Researcher: The target is a MarR family transcription regulator, with this sequence: MSEQESYYKKKQDPSLKLFVVLTKAQRSVADLVRDDIQRYGLNPTEFGVLELLYHEGEQPLQKIGEKILLASGSITYVVDKLEKKEYLERIPCPNDRRITFASITEKGREFLNDIFPDHWKQIERITGGLTDEEKVQAIELLKKLGKNTEGNQD

The starting minibinder is: QISEEEIEKVKRAFRYLIELVKKNPKDPTVEYVVAFRIDKLREYAEDYEELKELYKELMRLLFQ

Computed backbone of the complex, before any changes:
């Protein structure tokens, strides 16, 4: 029996099907989640800046750019857009006029607080092909799968 | 290829996310934020060993 014929017999093995199904499912779900974020009128970079400020508080524009992986000149543009929407404000540094802080406003916090529940509901709909019990089982199986790949890399 | 300065920026981003997950290990919102950045982080990690190690550490934490 040739090596090609042995390989075809392995195609009945669920491993290749699992890989294909996992890849397609992830892509389909991620695309719909991304589409939902775009409906709120922000691109992913603007969304990331607001989330950073929401969780970590005010900080210098330079640090925001580093944490979000922005090119050196791009942070000013993103901050300008969010400031025009009143979702953040600039705060001059009292000890160094070359440094500007950004801080999320109450309006920015309210915007994120409003969209997160709706976004979670949309993720629930997107994943609604599974029951809650099936989601729990899938999480456990996917965590088990992910931990095994870490062991193989050691 | 990316510059040494850009590599250091990416290292700081990885460390920030690693600490965020460590401080909030059961917070699905934090896991969501990290998941949103994974593809870009992986893209940077493909060619640089020290970034690959930080990527592996972050993924290990997320699967805990």
């Amino acid at each position: 029996m040739s090596e090609q014929e042995s390989y075809y017999k392995k195609k009945q093995d669920p491993s290749l099907k699992l890989f294909v199904v996992l890849t397609k499912a992830q892509r389909s779900v991620a695309d719909l989640v991304r589409d939902d974020i775009q409906r709120y009128g922000l691109n992913p970079t603007e969304f990331g800046v607001l989330e950073l400020l929401y969780h970590e508080g005010e900080q210098p524009l330079q640090k925001i750019g580093e944490k979000i992986l922005l090119a050196s000149g791009s942070i000013t543009y993103v901050v300008d857009k969010l400031e025009k929407k009143e979702y953040l404000e600039r705060i001059p540094c009292p000890n160094d006029r070359r440094i500007t802080f950004a801080s999320i406003t109450e309006k920015g916090r309210e915007f994120l607080n409003d969209i997160f529940p709706d976004h979670w509901k949309q993720i629930e709909r997107i994943t609604g092909g599974l029951t809650d019990e099936e989601k729990v089982q899938a999480i456990e199986l996917l965590k088990k799968l992910g931990k095994n790949t870490e062991g193989n890399q050691d | 290829q990316i510059s040494e300065e850009e590599i250091e920026k990416v290292k700081r981003a990885f460390r920030y996310l690693i600490e965020l997950v460590k401080k909030n290990p059961k917070d699905p919102t934090v896991e969501y934020v990290v998941a949103f950045r994974i593809d870009k982080l992986r893209e940077y990690a493909e060619d640089y060993e020290e970034l690959k190690e930080l990527y592996k550490e972050l993924m290990r934490l997320l699967f805990q």

Modeller: All structures and outcomes here are computed predictions, plausible but not confirmed by measurement.

Researcher: What does L41V/K56R do to the binder?

Modeller: Predicted affinity is higher, so this mutant becomes the parent, the design that receives further replacements. In helix 3, K56 only grazes target Q153, whereas the longer arginine hydrogen bonds to it. In helix 2, valine gives up most of leucine's contact with target L69. The new bond may explain the gain, but the replacements are not separated.

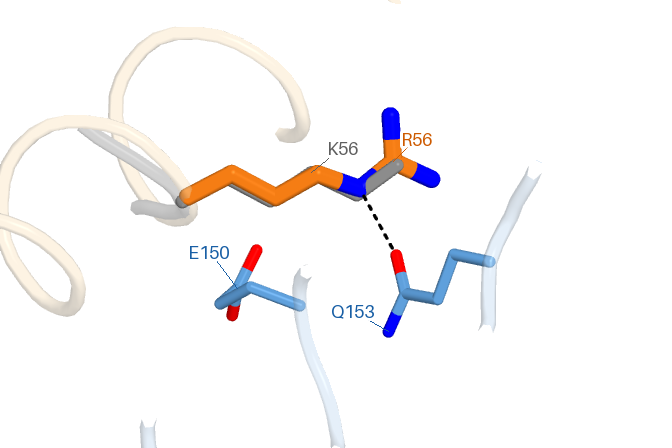
K56R beside target E150 and Q153, with the old side chain gray, the new one orange and target residues blue. Here and below, any dashes link polar atoms that lie close in one sampled model; the text counts only contacts that most of the models share.

Researcher: And K9R/V41A on that parent?

Modeller: Modelled affinity is higher again, and both are kept. In helix 1, K9 hardly reaches target E66, but arginine lies against it and hydrogen bonds to the target backbone at G65 and L70. Its branched tip can bridge carbonyl oxygens, probably the benefit here. Alanine, like valine, just brushes target L69.

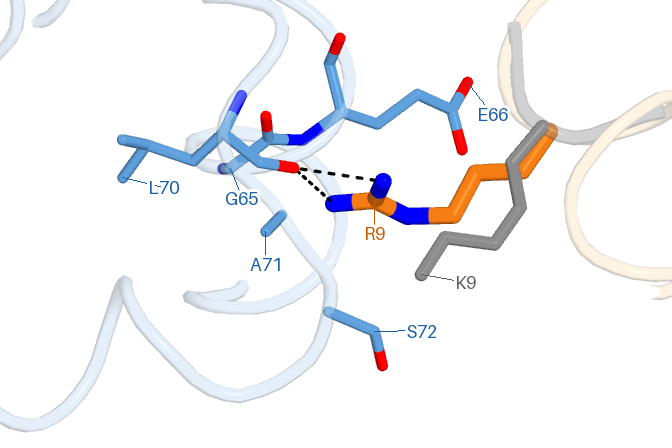
K9R with target G65, E66, L70, A71 and S72.

Researcher: What about R12K/L20R, both in helix 1?

Modeller: This becomes the parent, with higher predicted affinity. L20 scarcely meets target E56, while R20 forms a salt bridge with target E51 and rests against H55. K12 keeps the salt bridge to target E66 without arginine's close approach to the positive target K63. Both changes plausibly improve charge matching.

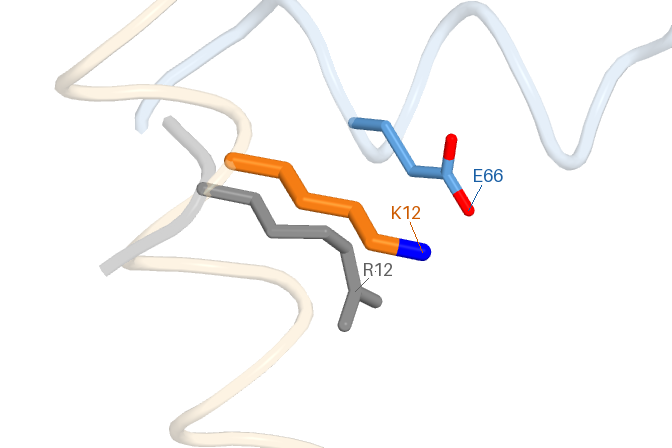
R12K next to target E66.

Researcher: How does A13V/F63W fare?

Modeller: Predicted affinity is lower, so the parent stays. Valine adds contact with target E66 and I68, and tryptophan extends from target G146 to K143 and E150. However, binder R9 trades its bond to the target L70 backbone for one to I68, and binder E6 loses its bond to the target S72 backbone. Bulk at 13 may shift helix 1 against this loop.

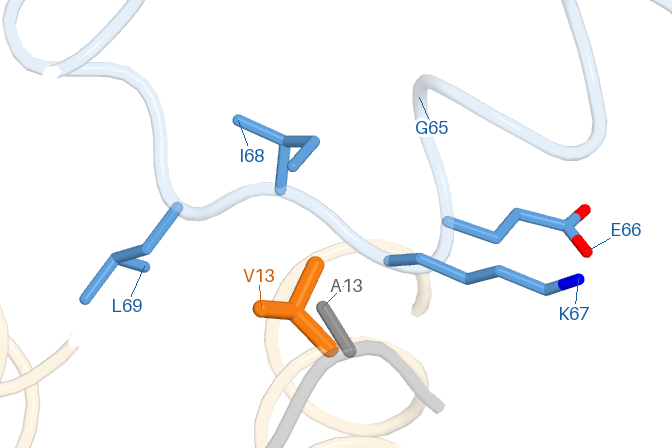
A13V alongside target G65 through L69.

Researcher: What happens with R9A/F14Y/Y44L/F63M?

Modeller: Computed affinity comes out lower. Alanine cannot make R9's bonds to the target backbone, and methionine only skims target G146, where phenylalanine sits snugly. Position 14 still meets target L69, while 44 moves from L69 to A71. Losing the arginine is a likely cost, though the others could contribute.

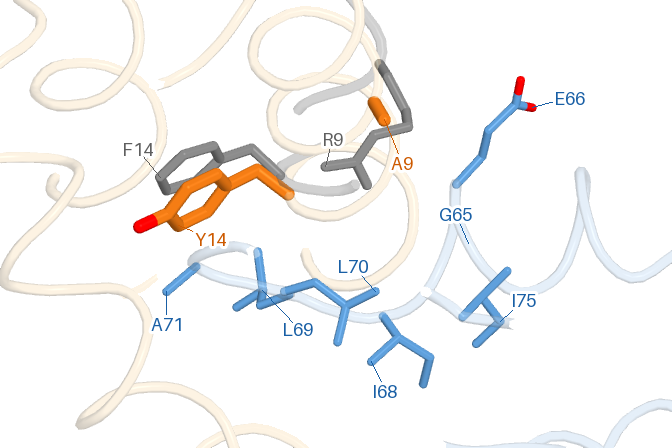
R9A/F14Y near target G65, E66, L69 and L70.

Researcher: And R37L/R56S?

Modeller: The prediction is for lower affinity. Binder R37 hydrogen bonds to target T45 and the L69 backbone. Leucine still touches L69, but its hydrocarbon side chain cannot form those bonds. Serine removes R56's contacts with target E150 and Q153, already faint in this parent, so position 37 seems the likelier cause.

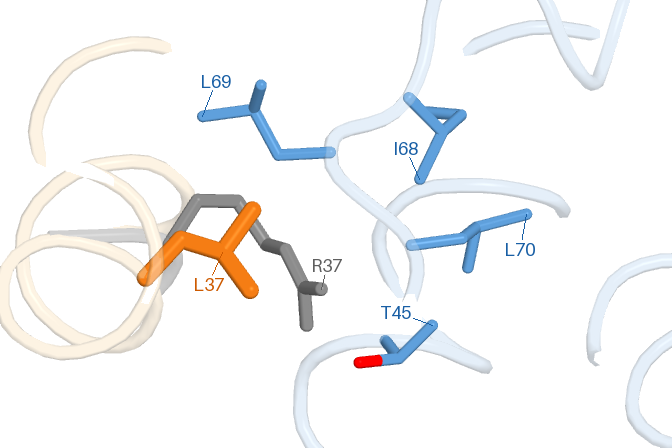
R37L among target T45, I68, L69 and L70.

Researcher: What does L17F/Q64E give?

Modeller: Much lower predicted affinity. Either residue at 17 leans on target L69. At the binder's end, Q64's backbone hydrogen bond with target K143 gives way to glancing contact, and binder E6 and R9 also lose contacts around target S72. The ring might displace helix 1, but the contacts don't clearly explain so large a drop.

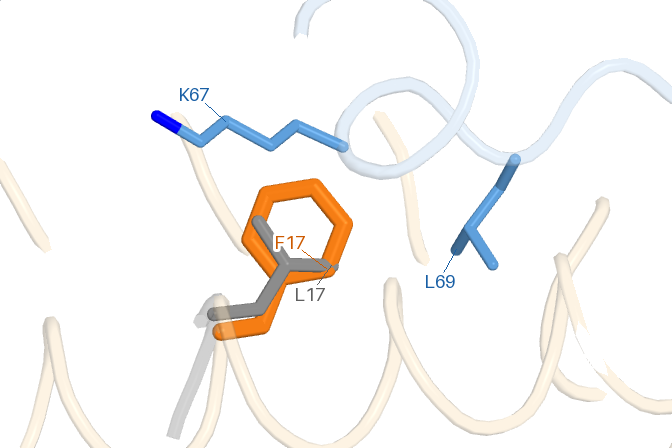
L17F beside target K67 and L69.

Researcher: How about A13Y/R60H?

Modeller: Affinity is expected to be lower. H60 still bonds to target E150, and binder R37 gains a salt bridge to target E51. But Y13 loses alanine's backbone-to-backbone bond with target E66, and binder R9 lets go of target G65. A large ring probably keeps helix 1 from approaching closely.

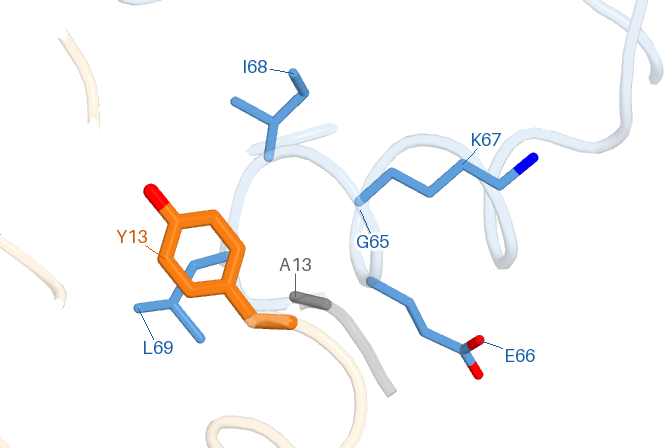
A13Y with target G65 through L69.

Researcher: And F36L/Y44Q, in helix 2?

Modeller: Modelled affinity is far lower. F36 spans target I37 and P44, whereas leucine reaches only I37. Q44 retains tyrosine's contact with target L69 and adds a bond to the L70 backbone, while binder R9 loses its own bond there. The nonpolar patch facing 36 may need a broad ring, though losing tyrosine could matter too.

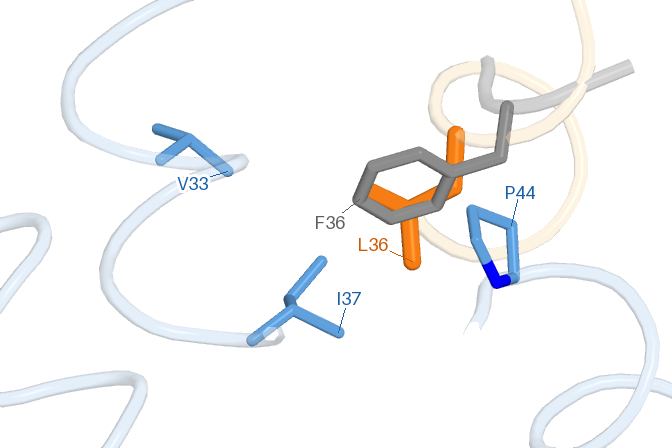
F36L facing target V33, I37 and P44.

Researcher: What is the effect of R20Y/D39A?

Modeller: It leaves predicted affinity much lower. Neutral tyrosine forfeits the salt bridge to target E51 and the contact with H55, merely brushing E56. Binder position 39 has no lasting target contact either way, which points to the lost arginine.

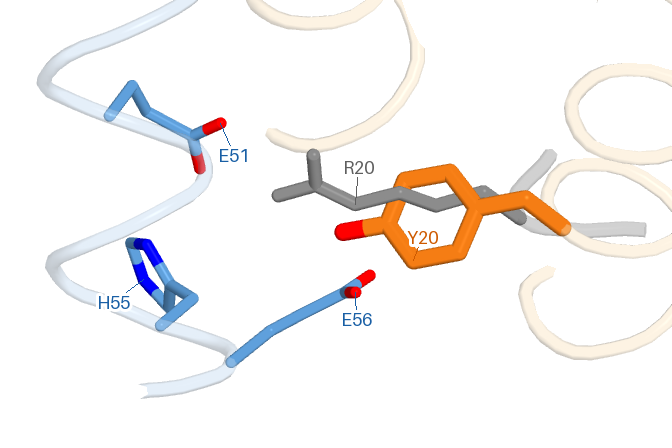
R20Y near target E51, H55 and E56.

Researcher: What about R20E/R56W/R60E/F63K?

Modeller: Computed affinity is far lower, and the mutant cannot be placed reliably on the target, so its contacts are unknown. In the parent, R20 faces target E51 and R60 faces target E150. Glutamates there would plausibly be repelled.

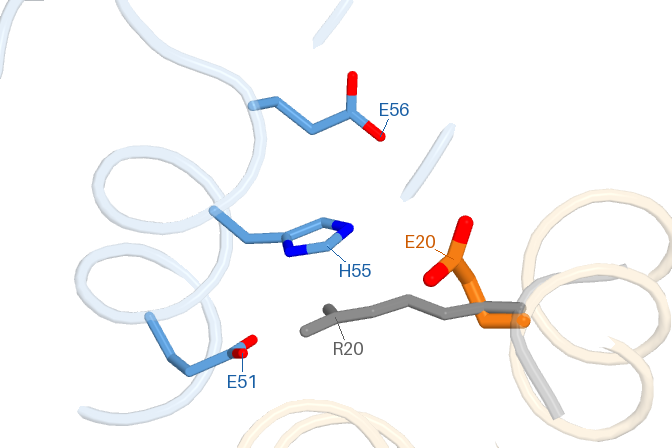
R20E, with the mutant overlaid on the parent's pose, near target E51, H55 and E56.

Researcher: How does R9L/R37K compare with the parent?

Modeller: Its predicted affinity is lower. L9 still lies against target G65 and E66, but without arginine's hydrogen bonds. K37 keeps the charge yet loses the bonds to target T45 and L69, only grazing G48 and L69. This suggests that the arginines offer a bonding geometry beyond bulk or charge.

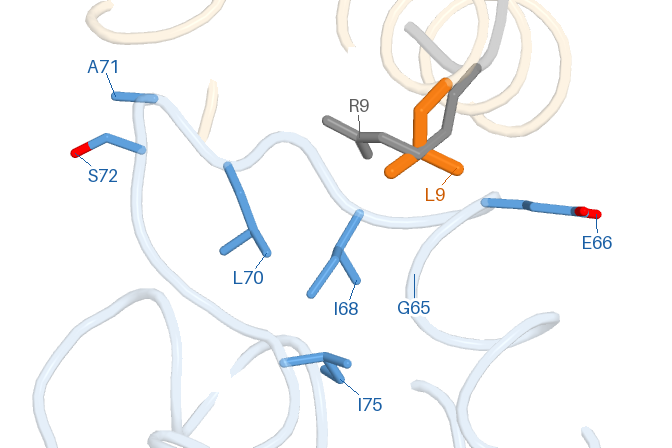
R9L with target G65, E66, L70 and S72.

Researcher: And R9L/R20H?

Modeller: Here modelled affinity is much lower than the parent's. L9 holds only target E66, and the shorter, mostly neutral histidine makes no salt bridge to target E51. Since the previous mutant shares R9L, R20H appears costlier than R37K in that setting.

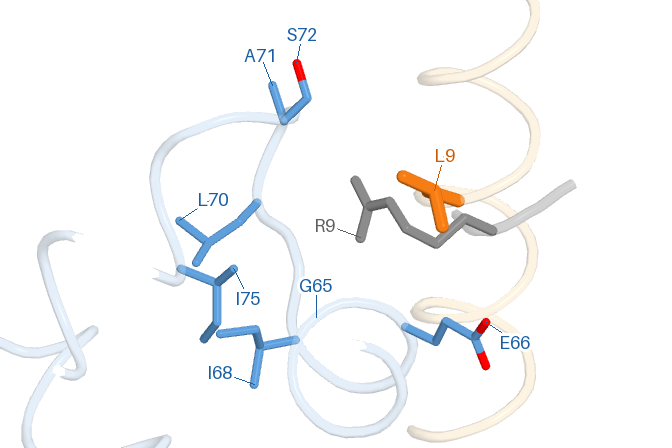
R9L beside target G65, E66 and I68 through S72.

Researcher: What comes of Y16H/F36W/K40Q/F63W?

Modeller: Predicted affinity is higher, and all four pass into the new parent. H16 gives up tyrosine's contact with target L52 but keeps a bond to E56 and adds one to the K67 backbone. W36 retains target P44, exchanging I37 for V33 and R34. Q40 settles against target L70 and A71, where lysine only skims L69, and W63 spreads from target G146 onto K147 and E150.

Broader rings and added bonding may both help, though none is isolated. Binder E6 loses its bond to the target S72 backbone here too, so that loss alone is a poor explanation for earlier drops.

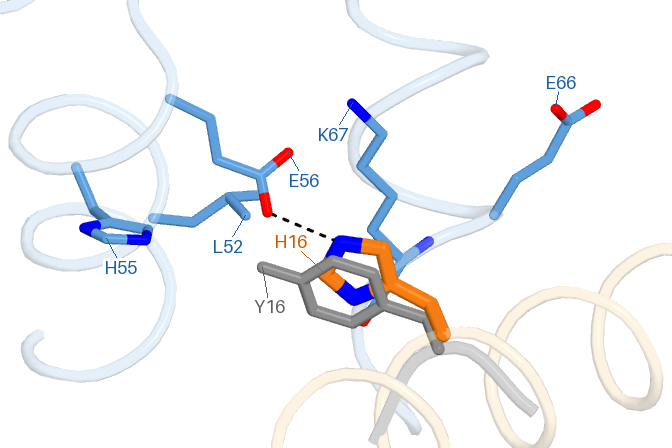
Y16H among target L52, H55, E56, E66 and K67.

Researcher: And T29I/V33F in the binder's helix 2?

Modeller: Expected affinity is essentially unchanged, so the parent is retained. Position 29 moves from target E51 to W120, and F33 adds target G48 and F116 to valine's contacts with F47 and E51. Meanwhile binder P28 leaves target W120, and binder H16 loses its bond to target K67. Gains and losses may cancel.

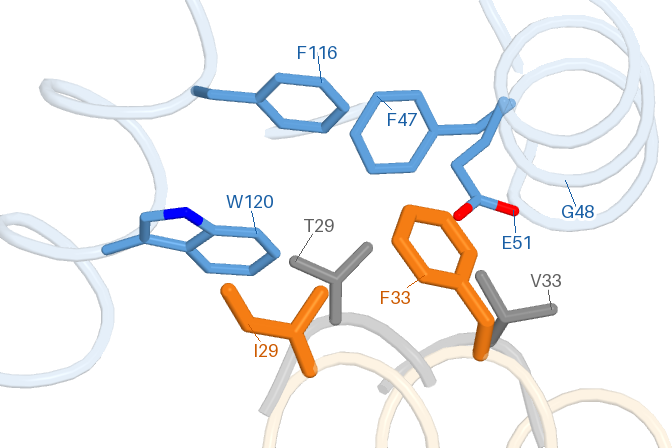
T29I/V33F with target F47, G48, E51, F116 and W120.

Researcher: What does A13I/R37N do?

Modeller: Affinity is predicted to be far lower. Isoleucine preserves the backbone bond to target E66 and adds contact there. The short asparagine still touches target L69 but loses arginine's bonds to it and to T45. Those losses, perhaps with crowding at 13, fit the earlier mutants at both positions.

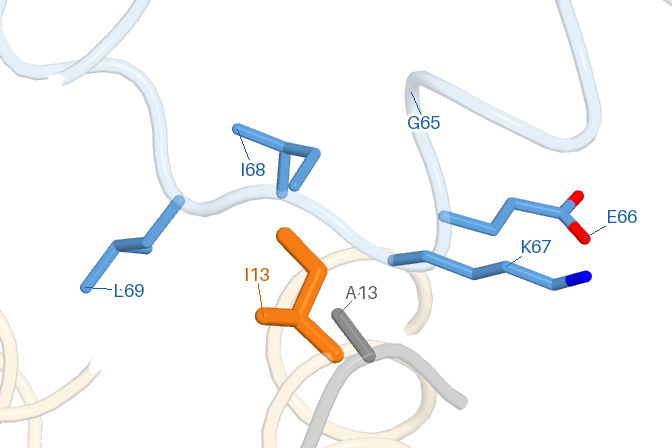
A13I alongside target G65 through L69.

Researcher: Which design is best overall?

Modeller: The one carrying K9R/R12K/Y16H/L20R/F36W/K40Q/L41A/K56R/F63W, with a confidently modelled interface and much higher predicted affinity than the start. Its sequence is: QISEEEIERVKKAFRHLIERVKKNPKDPTVEYVVAWRIDQAREYAEDYEELKELYRELMRLLWQ

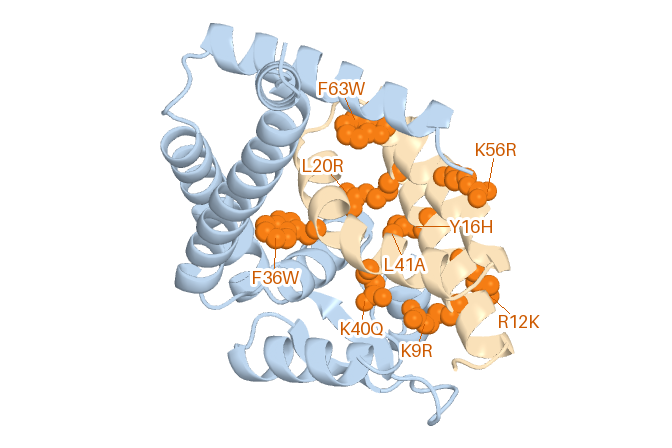
The final complex, with the target pale blue, the binder pale orange and side chains that differ from the start as orange spheres.

Researcher: So what does this target want from a binder?

Modeller: The predictions favor arginine at binder positions 9 and 37, bonding to the target backbone between G65 and L70, and at 20, pairing with target E51. Binder K12 complements target E66, and binder H16 bonds to target E56 and K67. A small alanine at 13 joins binder F14 and L17 around target L69, while binder Q40 and Y44 meet the same loop. Broad aromatics suit binder positions 36 and 63, and binder Y32, never varied, lies against target F47, F116, H119 and I123.

The predictions disfavor replacing those three arginines, enlarging 13, shrinking 36, or setting acidic residues opposite target E51 and E150. Extra contact alone is no assurance of higher predicted affinity. Because every mutant combines replacements, each preference remains an inference.